Antibody Fv variants against dynein light chain Tctex-type 1

Target, dynein light chain Tctex-type 1 from Oomycota (residues unprefixed): MSCGRPFKRRKIIMENAAYEFHQIQDEVKKITQEIPEKVLSGHTYHAADVHEWTTDISSQCLKELKGVANGSAGFKYIVNCTILQKRNAGYHTNSSCFWDAERDGSVSIRWENATMTCVLTVYCVSLQ

Starting Fv (heavy chain H: and light chain L:, each numbered sequentially): VH: QVQLVQSGAEVKKPGASVKVSCKASGYTFDVYYINWMRQAPGQGLEWMGWILPLSGRTKYADKFQGRVTFTLDTSISTAYMELSRLRSDDTAVYYCAREQLLLGDALPYWGQGTLVTVSS VL: DVVMTQSPLSLPVTLGQPASISCRSSQSVLTTYGTALLHWYLQKPGQSPQLLIYKVSNRFSGVPDRFSGSGSGTDFTLKISRVEAEDVGVYYCMQGVNGTATFGQGTKLEIK

Folding the sequences together gives this model.
């Protein structure tokens, strides 16, 4: 019936509780917004650098996401990072997910400066 | 508990180089930027630049470009700052500090400082 | 290059009285999302700097609520509602836009 061990970080252990995207949405959005700003701000598009930039963004994002909602125990995360040079050309992308819309979700953030656009999308899939 | 522990005080002659170490513990080293600052006696804080351990990417303040090099030994979670062609006005306490992303890249964790004295 | 100018540079204060420190940037310190990357540090005598306030007005963990930050545009203020003896030291503002950092010159707070 009762937990006999105190925790420094108090958590209510709830049976049949499901981690749902809306519980983490704001924190995931903050992470998704701030990482491209950190990595790309002050730079102009350079084809030789974009691999390093996309790798840095994706890796930092995943590391920060591990700290969301008691670490990653309740979710798996997929991070997609696209950097586009601004050349007055059209770009369209779409993703479709076959999942549980009440529990799963995504955040997509568009970062841009004068020379490039970065689209960073995080998919959060509940393990329950 | 995040902790940054720096190497001990150094005395150098003009024209020499100095290498200061900053050993990190209590967190995942590779994804947090390490910044370097200095403070001459009786003066304010001066930013020297940063390194991202994940990629080894660096940024140097213009004043130090060409004289400072940041390096890493990720196997022991340690960052290094090397300053070459030392002058007497390089006498200062040198600090490392770790950025925190969600604090707007503020610096909540600082090393204890390393005094470098450059004298003839 | 962003220049950070603090005022005053020397601030003698009577214990228990309020104190106010100004910081002005030569240009915007906003991210592309409109967040101001302006932070305040205290360096007590003989110690490393410690973070007080981040992003203009947010107190870092463990910082007493007598410290507050405000500001907009290029003008920012740190206030101490009632100065205590442990508040002695040098206060620095710092900006962090575009992947760089710039400190103000520092404001030395002393008890008179």
């Amino acid at each position: 019936m009762s937990c006999g061990r105190p925790f420094k970080r108090r958590k209510i252990i709830m049976e049949n509780a499901a981690y749902e995207f809306h519980q983490i949405q704001d924190e995931v959005k903050k992470i998704t917004q701030e990482i491209p700003e950190k990595v790309l701000s002050g730079h102009t598009y350079h084809a030789a650098d974009v691999h390093e930039w996309t790798t840095d963004i994706s890796s930092q994002c995943l590391k920060e996401l591990k700290g969301v909602a008691n670490g990653s125990a309740g979710f798996k995360y997929i991070v997609n990072c696209t950097i586009l040079q601004k050349r007055n050309a059209g770009y369209h992308t779409n993703s479709s997910c076959f999942w549980d819309a009440e529990r799963d979700g995504s955040v997509s953030i568009r970062w841009e400066n004068a020379t490039m656009t970065c689209v960073l999308t995080v998919y959060c899939v509940s393990l329950q | 508990q995040v902790q940054l522990v720096q190497s001990g005080a150094e005395v150098k002659k003009p024209g020499a180089s100095v290498k200061v170490s900053c050993k990190a513990s209590g967190y995942t080293f590779d994804v947090y930027y390490i910044n370097w600052m200095r403070q001459a006696p009786g003066q304010g804080l001066e930013w020297m630049g940063w390194i991202l351990p994940l990629s080894g990417r660096t940024k140097y303040a213009d004043k130090f470009q060409g004289r400072v090099t940041f390096t890493l030994d990720t196997s022991i979670s340690t960052a290094y700052m090397e300053l070459s062609r030392l002058r007497s006005d390089d006498t200062a306490v040198y600090y490392c500090a770790r950025e925190q992303l969600l604090l707007g890249d503020a610096l909540p964790y600082w090393g204890q400082g390393t005094l470098v004295t450059v004298s003839s | 290059d962003v220049v950070m100018t603090q005022s005053p540079l020397s601030l003698p204060v009577t214990l228990g009285q309020p104190a106010s420190i100004s910081c002005r940037s030569s240009q915007s310190v906003l991210t592309t999302y409109g967040t101001a990357l302006l932070h305040w540090y205290l360096q007590k005598p003989g110690q490393s700097p410690q973070l007080l306030i981040y992003k203009v007005s947010n107190r870092f963990s463990g910082v007493p609520d007598r410290f507050s930050g405000s500001g907009s545009g290029t003008d920012f203020t740190l206030k101490i509602s009632r100065v205590e003896a442990e508040d002695v030291g040098v206060y620095y503002c710092m900006q962090g836009v575009n992947g760089t950092a710039t400190f103000g010159q520092g404001t030395k707070l002393e008890i008179k």

All structures and binding outcomes were computed, and none was measured.

Variant 1 combined E to T at position H:99 with L to E at position H:102, both in CDR-H3. H:E99 had formed a salt bridge with the target's K38, and H:L102 had rested against K30 and I31. With both substitutions, the Fv was predicted to bind far more loosely than the start, which remained the current lead. No reliable pose emerged. Losing a salt bridge and replacing a nonpolar contact with a charge could each have hurt, but their effects were not separated.

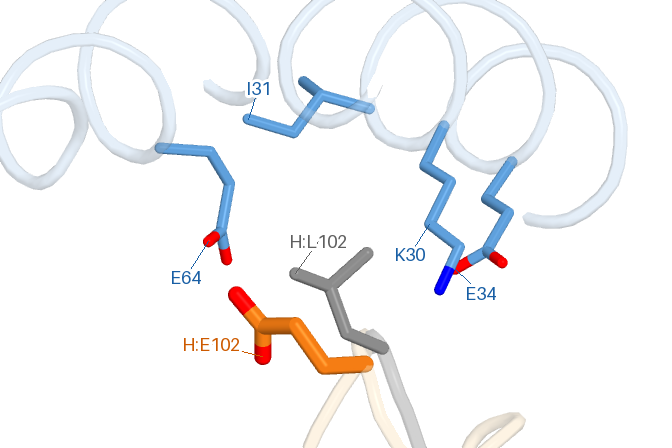
L to E at position H:102, overlaid on the starting pose, with the old side chain gray, the new one orange and target residues K30, I31, E34 and E64 blue. Each close-up shows one of several predicted models, with close polar atoms joined by dashes; the discussion ignores those that don't recur across predictions.

Variant 2 changed D to R at position H:105 in CDR-H3, where the aspartate had lain against K38 in a salt bridge. Carrying arginine, the binder was impaired in predicted binding relative to the current lead, and the substitution was dropped. The complex could not be modelled with confidence, although repulsion between the arginine and K38 was a plausible cause.

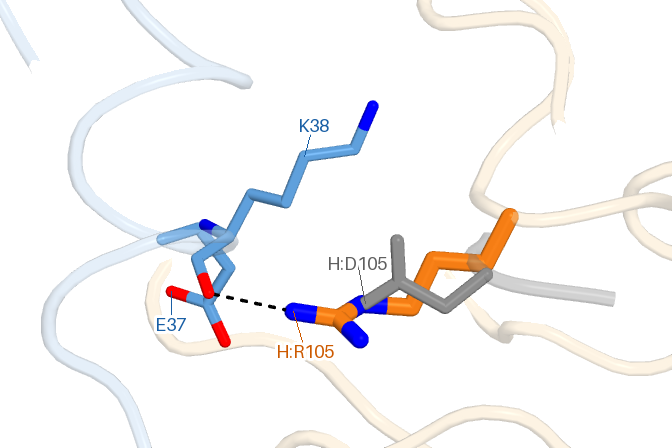
D to R at position H:105, with target residues E37 and K38.

Variant 3 paired T to D at position H:28 in CDR-H1 with S to L at position H:55 in CDR-H2. H:T28 had made no consistent contact, and H:S55 had only grazed E52 and D56. Under these substitutions, the predicted interface became stronger, and the variant became the current lead. H:L55 packed against D56, H:D28 brushed K63, and L:Y33 gained a hydrogen bond to the backbone of Q33. The larger leucine may have covered more of the helix, and the aspartate may have complemented the lysine's charge, but neither was tested alone.

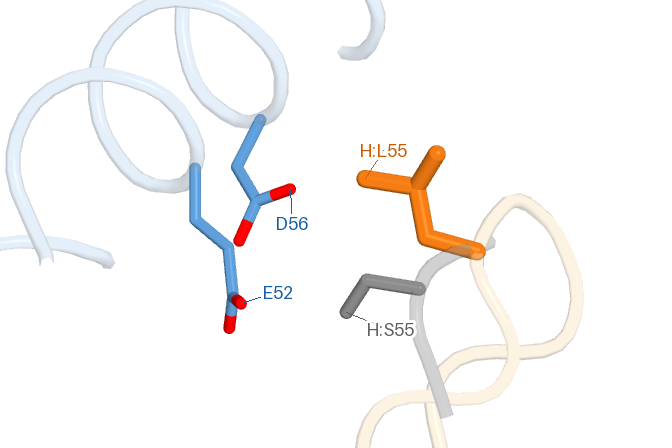
S to L at position H:55, with target residues E52 and D56.

Variant 4 changed Y to R at position H:32 in CDR-H1, where the tyrosine had scarcely reached E64. Against the current lead, the computed result was better, and this variant took its place. H:R32 formed a salt bridge with E64, suggesting that a long, positive side chain suited this acidic spot. That apparently outweighed the loss of packing by H:L101 on I35 and H:L102 on I31, and of the salt bridge between L:K55 and E34.

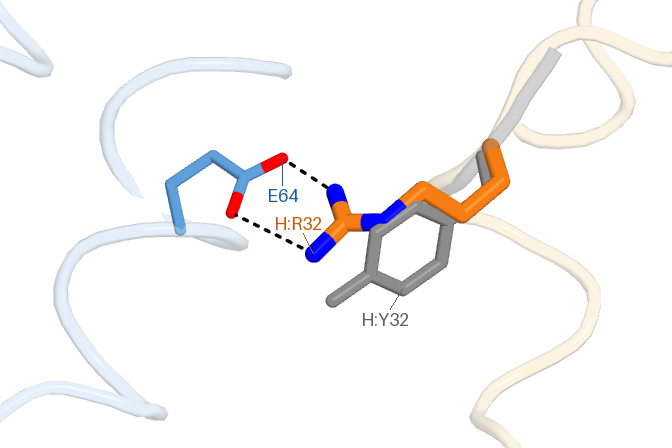
Y to R at position H:32, with target residue E64.

Variant 5 changed Y to W at position H:33 in CDR-H1. The tyrosine had packed against K38 and Q60 and hydrogen-bonded to Q60. With tryptophan, the modelled association deteriorated sharply, so the current lead stood. The new ring still met both residues but lacked the hydrogen bond. That loss, perhaps along with the added bulk, probably mattered more than the return of the H:L101 contact with I35 and the L:K55 bridge to E34.

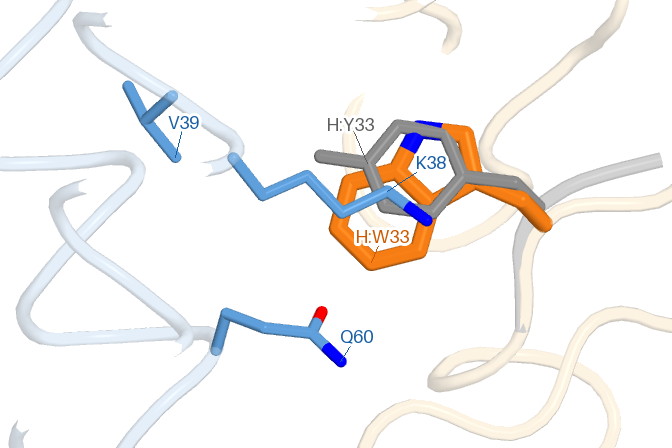
Y to W at position H:33, with target residues K38, V39 and Q60.

Variant 6 changed T to K at position L:32 in CDR-L1. The threonine had hydrogen-bonded to E37 through both backbone and side chain, and had packed against and hydrogen-bonded to W111. The prediction amounted to a large loss for binding, and threonine stayed. Lysine still touched W111 and reached the backbone of E112, but the original hydrogen bonds vanished. Packing was also lost between L:Y33 and W111, H:L54 and Q60, and H:R57 and D56. A short hydroxyl side chain seemed to fit here in a way that a long amine could not.

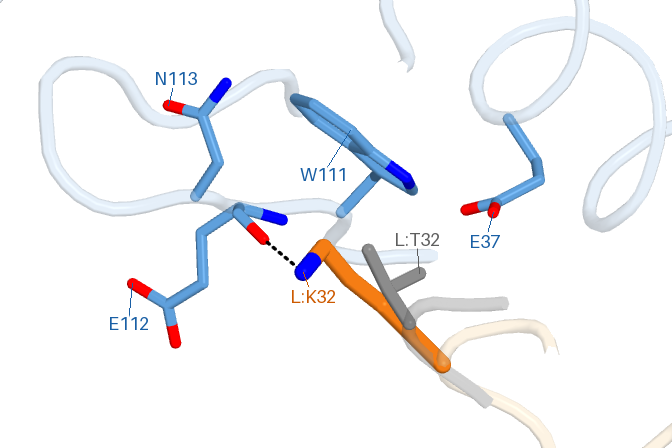
T to K at position L:32, with target residues E37, W111, E112 and N113.

Variant 7 changed L to D at position H:102, where the leucine had leaned on K30. Once aspartate was in place, the Fv was expected to bind much more loosely, and the variant was set aside. H:D102 formed no salt bridge with K30 and only skimmed E34. The likely costs were lost nonpolar packing along the lysine and a negative charge placed beside a glutamate.

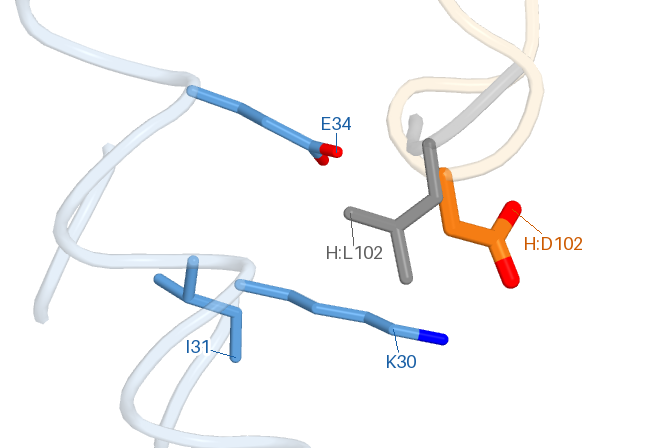
L to D at position H:102, with target residues K30, I31 and E34.

Variant 8 combined D to G at position H:105 with N to G at position L:98 in CDR-L3. In the current lead, H:D105 had touched K38 only lightly, while L:N98 had packed against S41 and G42, hydrogen-bonding to S41 and the G42 backbone. Carrying both glycines, the binder was essentially unchanged in predicted binding, and neither was kept. H:G105 made no lasting contact and L:G98 merely brushed S41. However, H:L101, H:L102 and L:K55 regained their contacts with I35, I31 and E34, respectively, which may have compensated.

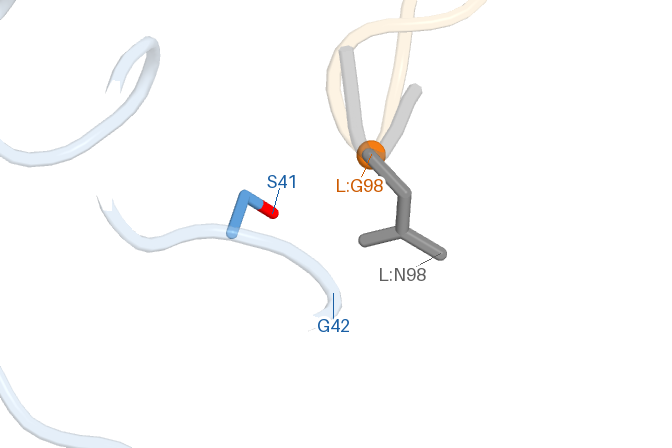
N to G at position L:98, with target residues S41 and G42.

Variant 9 changed Y to H at position H:33, replacing the ring that lay against K38 and Q60 and hydrogen-bonded to the latter. Under this substitution, the computed interface became weaker, and tyrosine was retained. Histidine packed against K38 and hydrogen-bonded to it, but no longer engaged Q60. Both a smaller and a larger ring had thus lost the Q60 hydrogen bond, pointing to the value of the tyrosine hydroxyl.

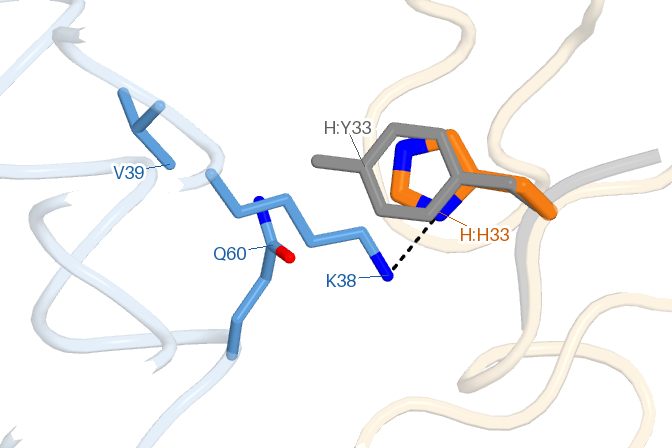
Y to H at position H:33, with target residues K38, V39 and Q60.

Variant 10 changed T to L at position L:31 in CDR-L1, where the threonine had sat against E37. Compared with the current lead, predicted binding was far worse, and the substitution was discarded. With no dependable pose, contacts could not explain the result. A bulkier, nonpolar residue might have disturbed the neighbouring hydrogen bonds from L:T32 to E37.

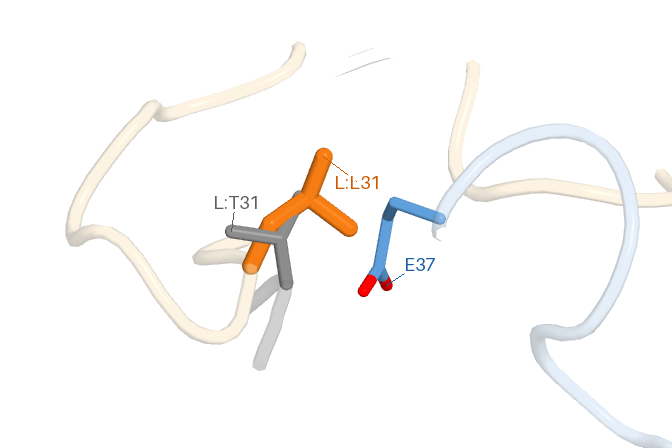
T to L at position L:31, with target residue E37.

Variant 11 changed L to V at position H:102, shortening the side chain that rested on K30. With valine, the modelled association seemed to hold, and the current lead stayed in place. H:V102 made only glancing contact with K30 and E34, while H:L101 recovered I35 and L:K55 again bridged to E34. The position apparently tolerated a smaller aliphatic residue much better than an acidic one.

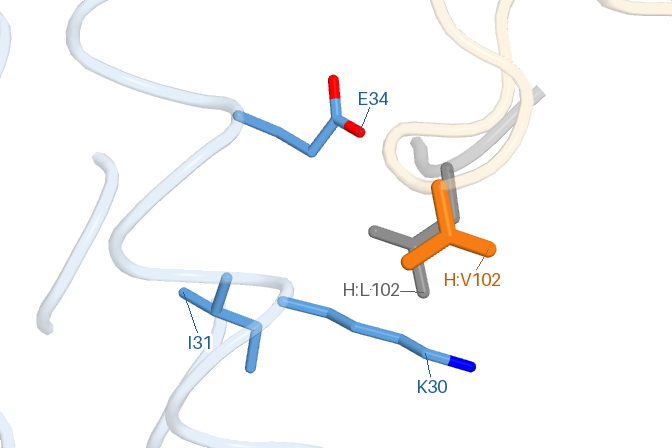
L to V at position H:102, with target residues K30, I31 and E34.

Variant 12 changed G to N at position L:99 in CDR-L3, where the glycine had made no stable contact. The substitution read as a gain for predicted binding, and the variant became the current lead. L:N99 packed against K38, and H:L101 again met I35. Adding a polar side chain probably filled unused space beside the lysine.

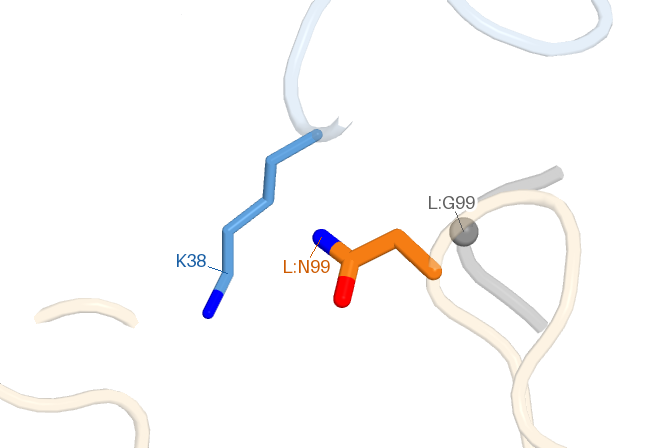
G to N at position L:99, with target residue K38.

Variant 13 changed R to K at position H:57 in CDR-H2. The arginine had packed against E52 and D56 and formed salt bridges with both. Once lysine was substituted, the Fv was predicted to bind about as before, and arginine was kept. H:K57 preserved both bridges and the packing on D56, so positive charge seemed to matter more than the exact shape.

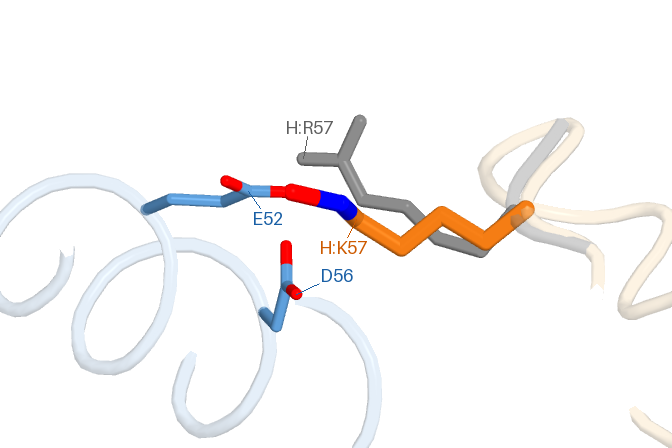
R to K at position H:57, with target residues E52 and D56.

Variant 14 changed L to P at position H:102, where the leucine still lay against K30. Carrying proline, the binder was impaired in computed binding relative to the current lead, which was retained. Proline kept the K30 contact, H:V31 reached E64, and E34 gained a hydrogen bond from the H:G104 backbone and a salt bridge with L:K55. However, H:D105 lost its packing and salt bridge with K38. Proline's constrained backbone may have reshaped CDR-H3 unfavorably, though the mixed contact changes left the cause uncertain.

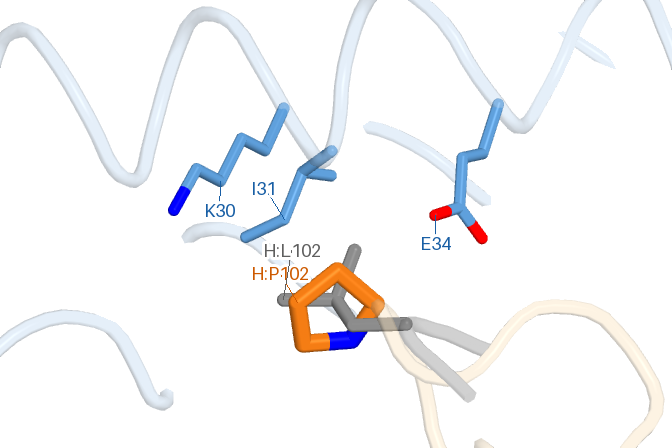
L to P at position H:102, with target residues K30, I31 and E34.

The best design overall was variant 12, predicted to bind far better than the start and modelled with a confident interface. It carried T to D at position H:28, Y to R at position H:32, S to L at position H:55 and G to N at position L:99.

Final Fv: VH: QVQLVQSGAEVKKPGASVKVSCKASGYDFDVRYINWMRQAPGQGLEWMGWILPLLGRTKYADKFQGRVTFTLDTSISTAYMELSRLRSDDTAVYYCAREQLLLGDALPYWGQGTLVTVSS VL: DVVMTQSPLSLPVTLGQPASISCRSSQSVLTTYGTALLHWYLQKPGQSPQLLIYKVSNRFSGVPDRFSGSGSGTDFTLKISRVEAEDVGVYYCMQGVNNTATFGQGTKLEIK

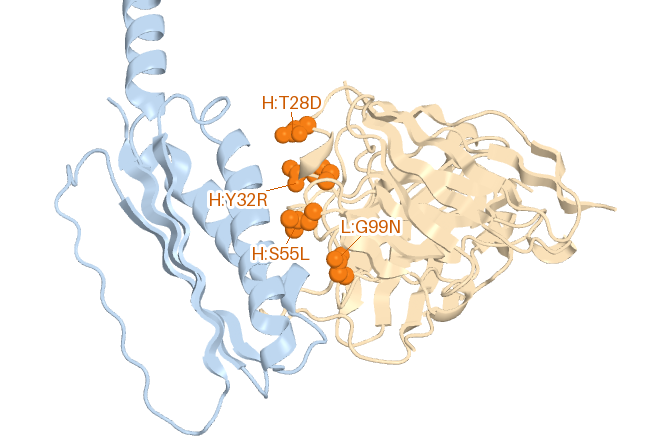
The whole final complex, with the target pale blue, the binder pale orange and the side chains that differ from the start as orange spheres.

The predictions favored a binder that matched the charges on the target's helices: arginine at H:32 for E64, and arginine or lysine at H:57 for E52 and D56. In the best design, H:D30 also paired with K63, while H:E99 and H:D105 paired with K38, against which asparagine at L:99 packed. Tyrosine was preferred at H:33 for K38 and Q60, as were threonines at L:31 and L:32 around E37 and W111. Aliphatic residues supplied packing at H:52, H:54, H:55, H:101 and H:102, with leucine or valine acceptable at the last, although the gain with H:L55 was seen only alongside H:D28. The predictions argued against an acid or proline at H:102, arginine at H:105, tryptophan or histidine at H:33, leucine at L:31 and lysine at L:32.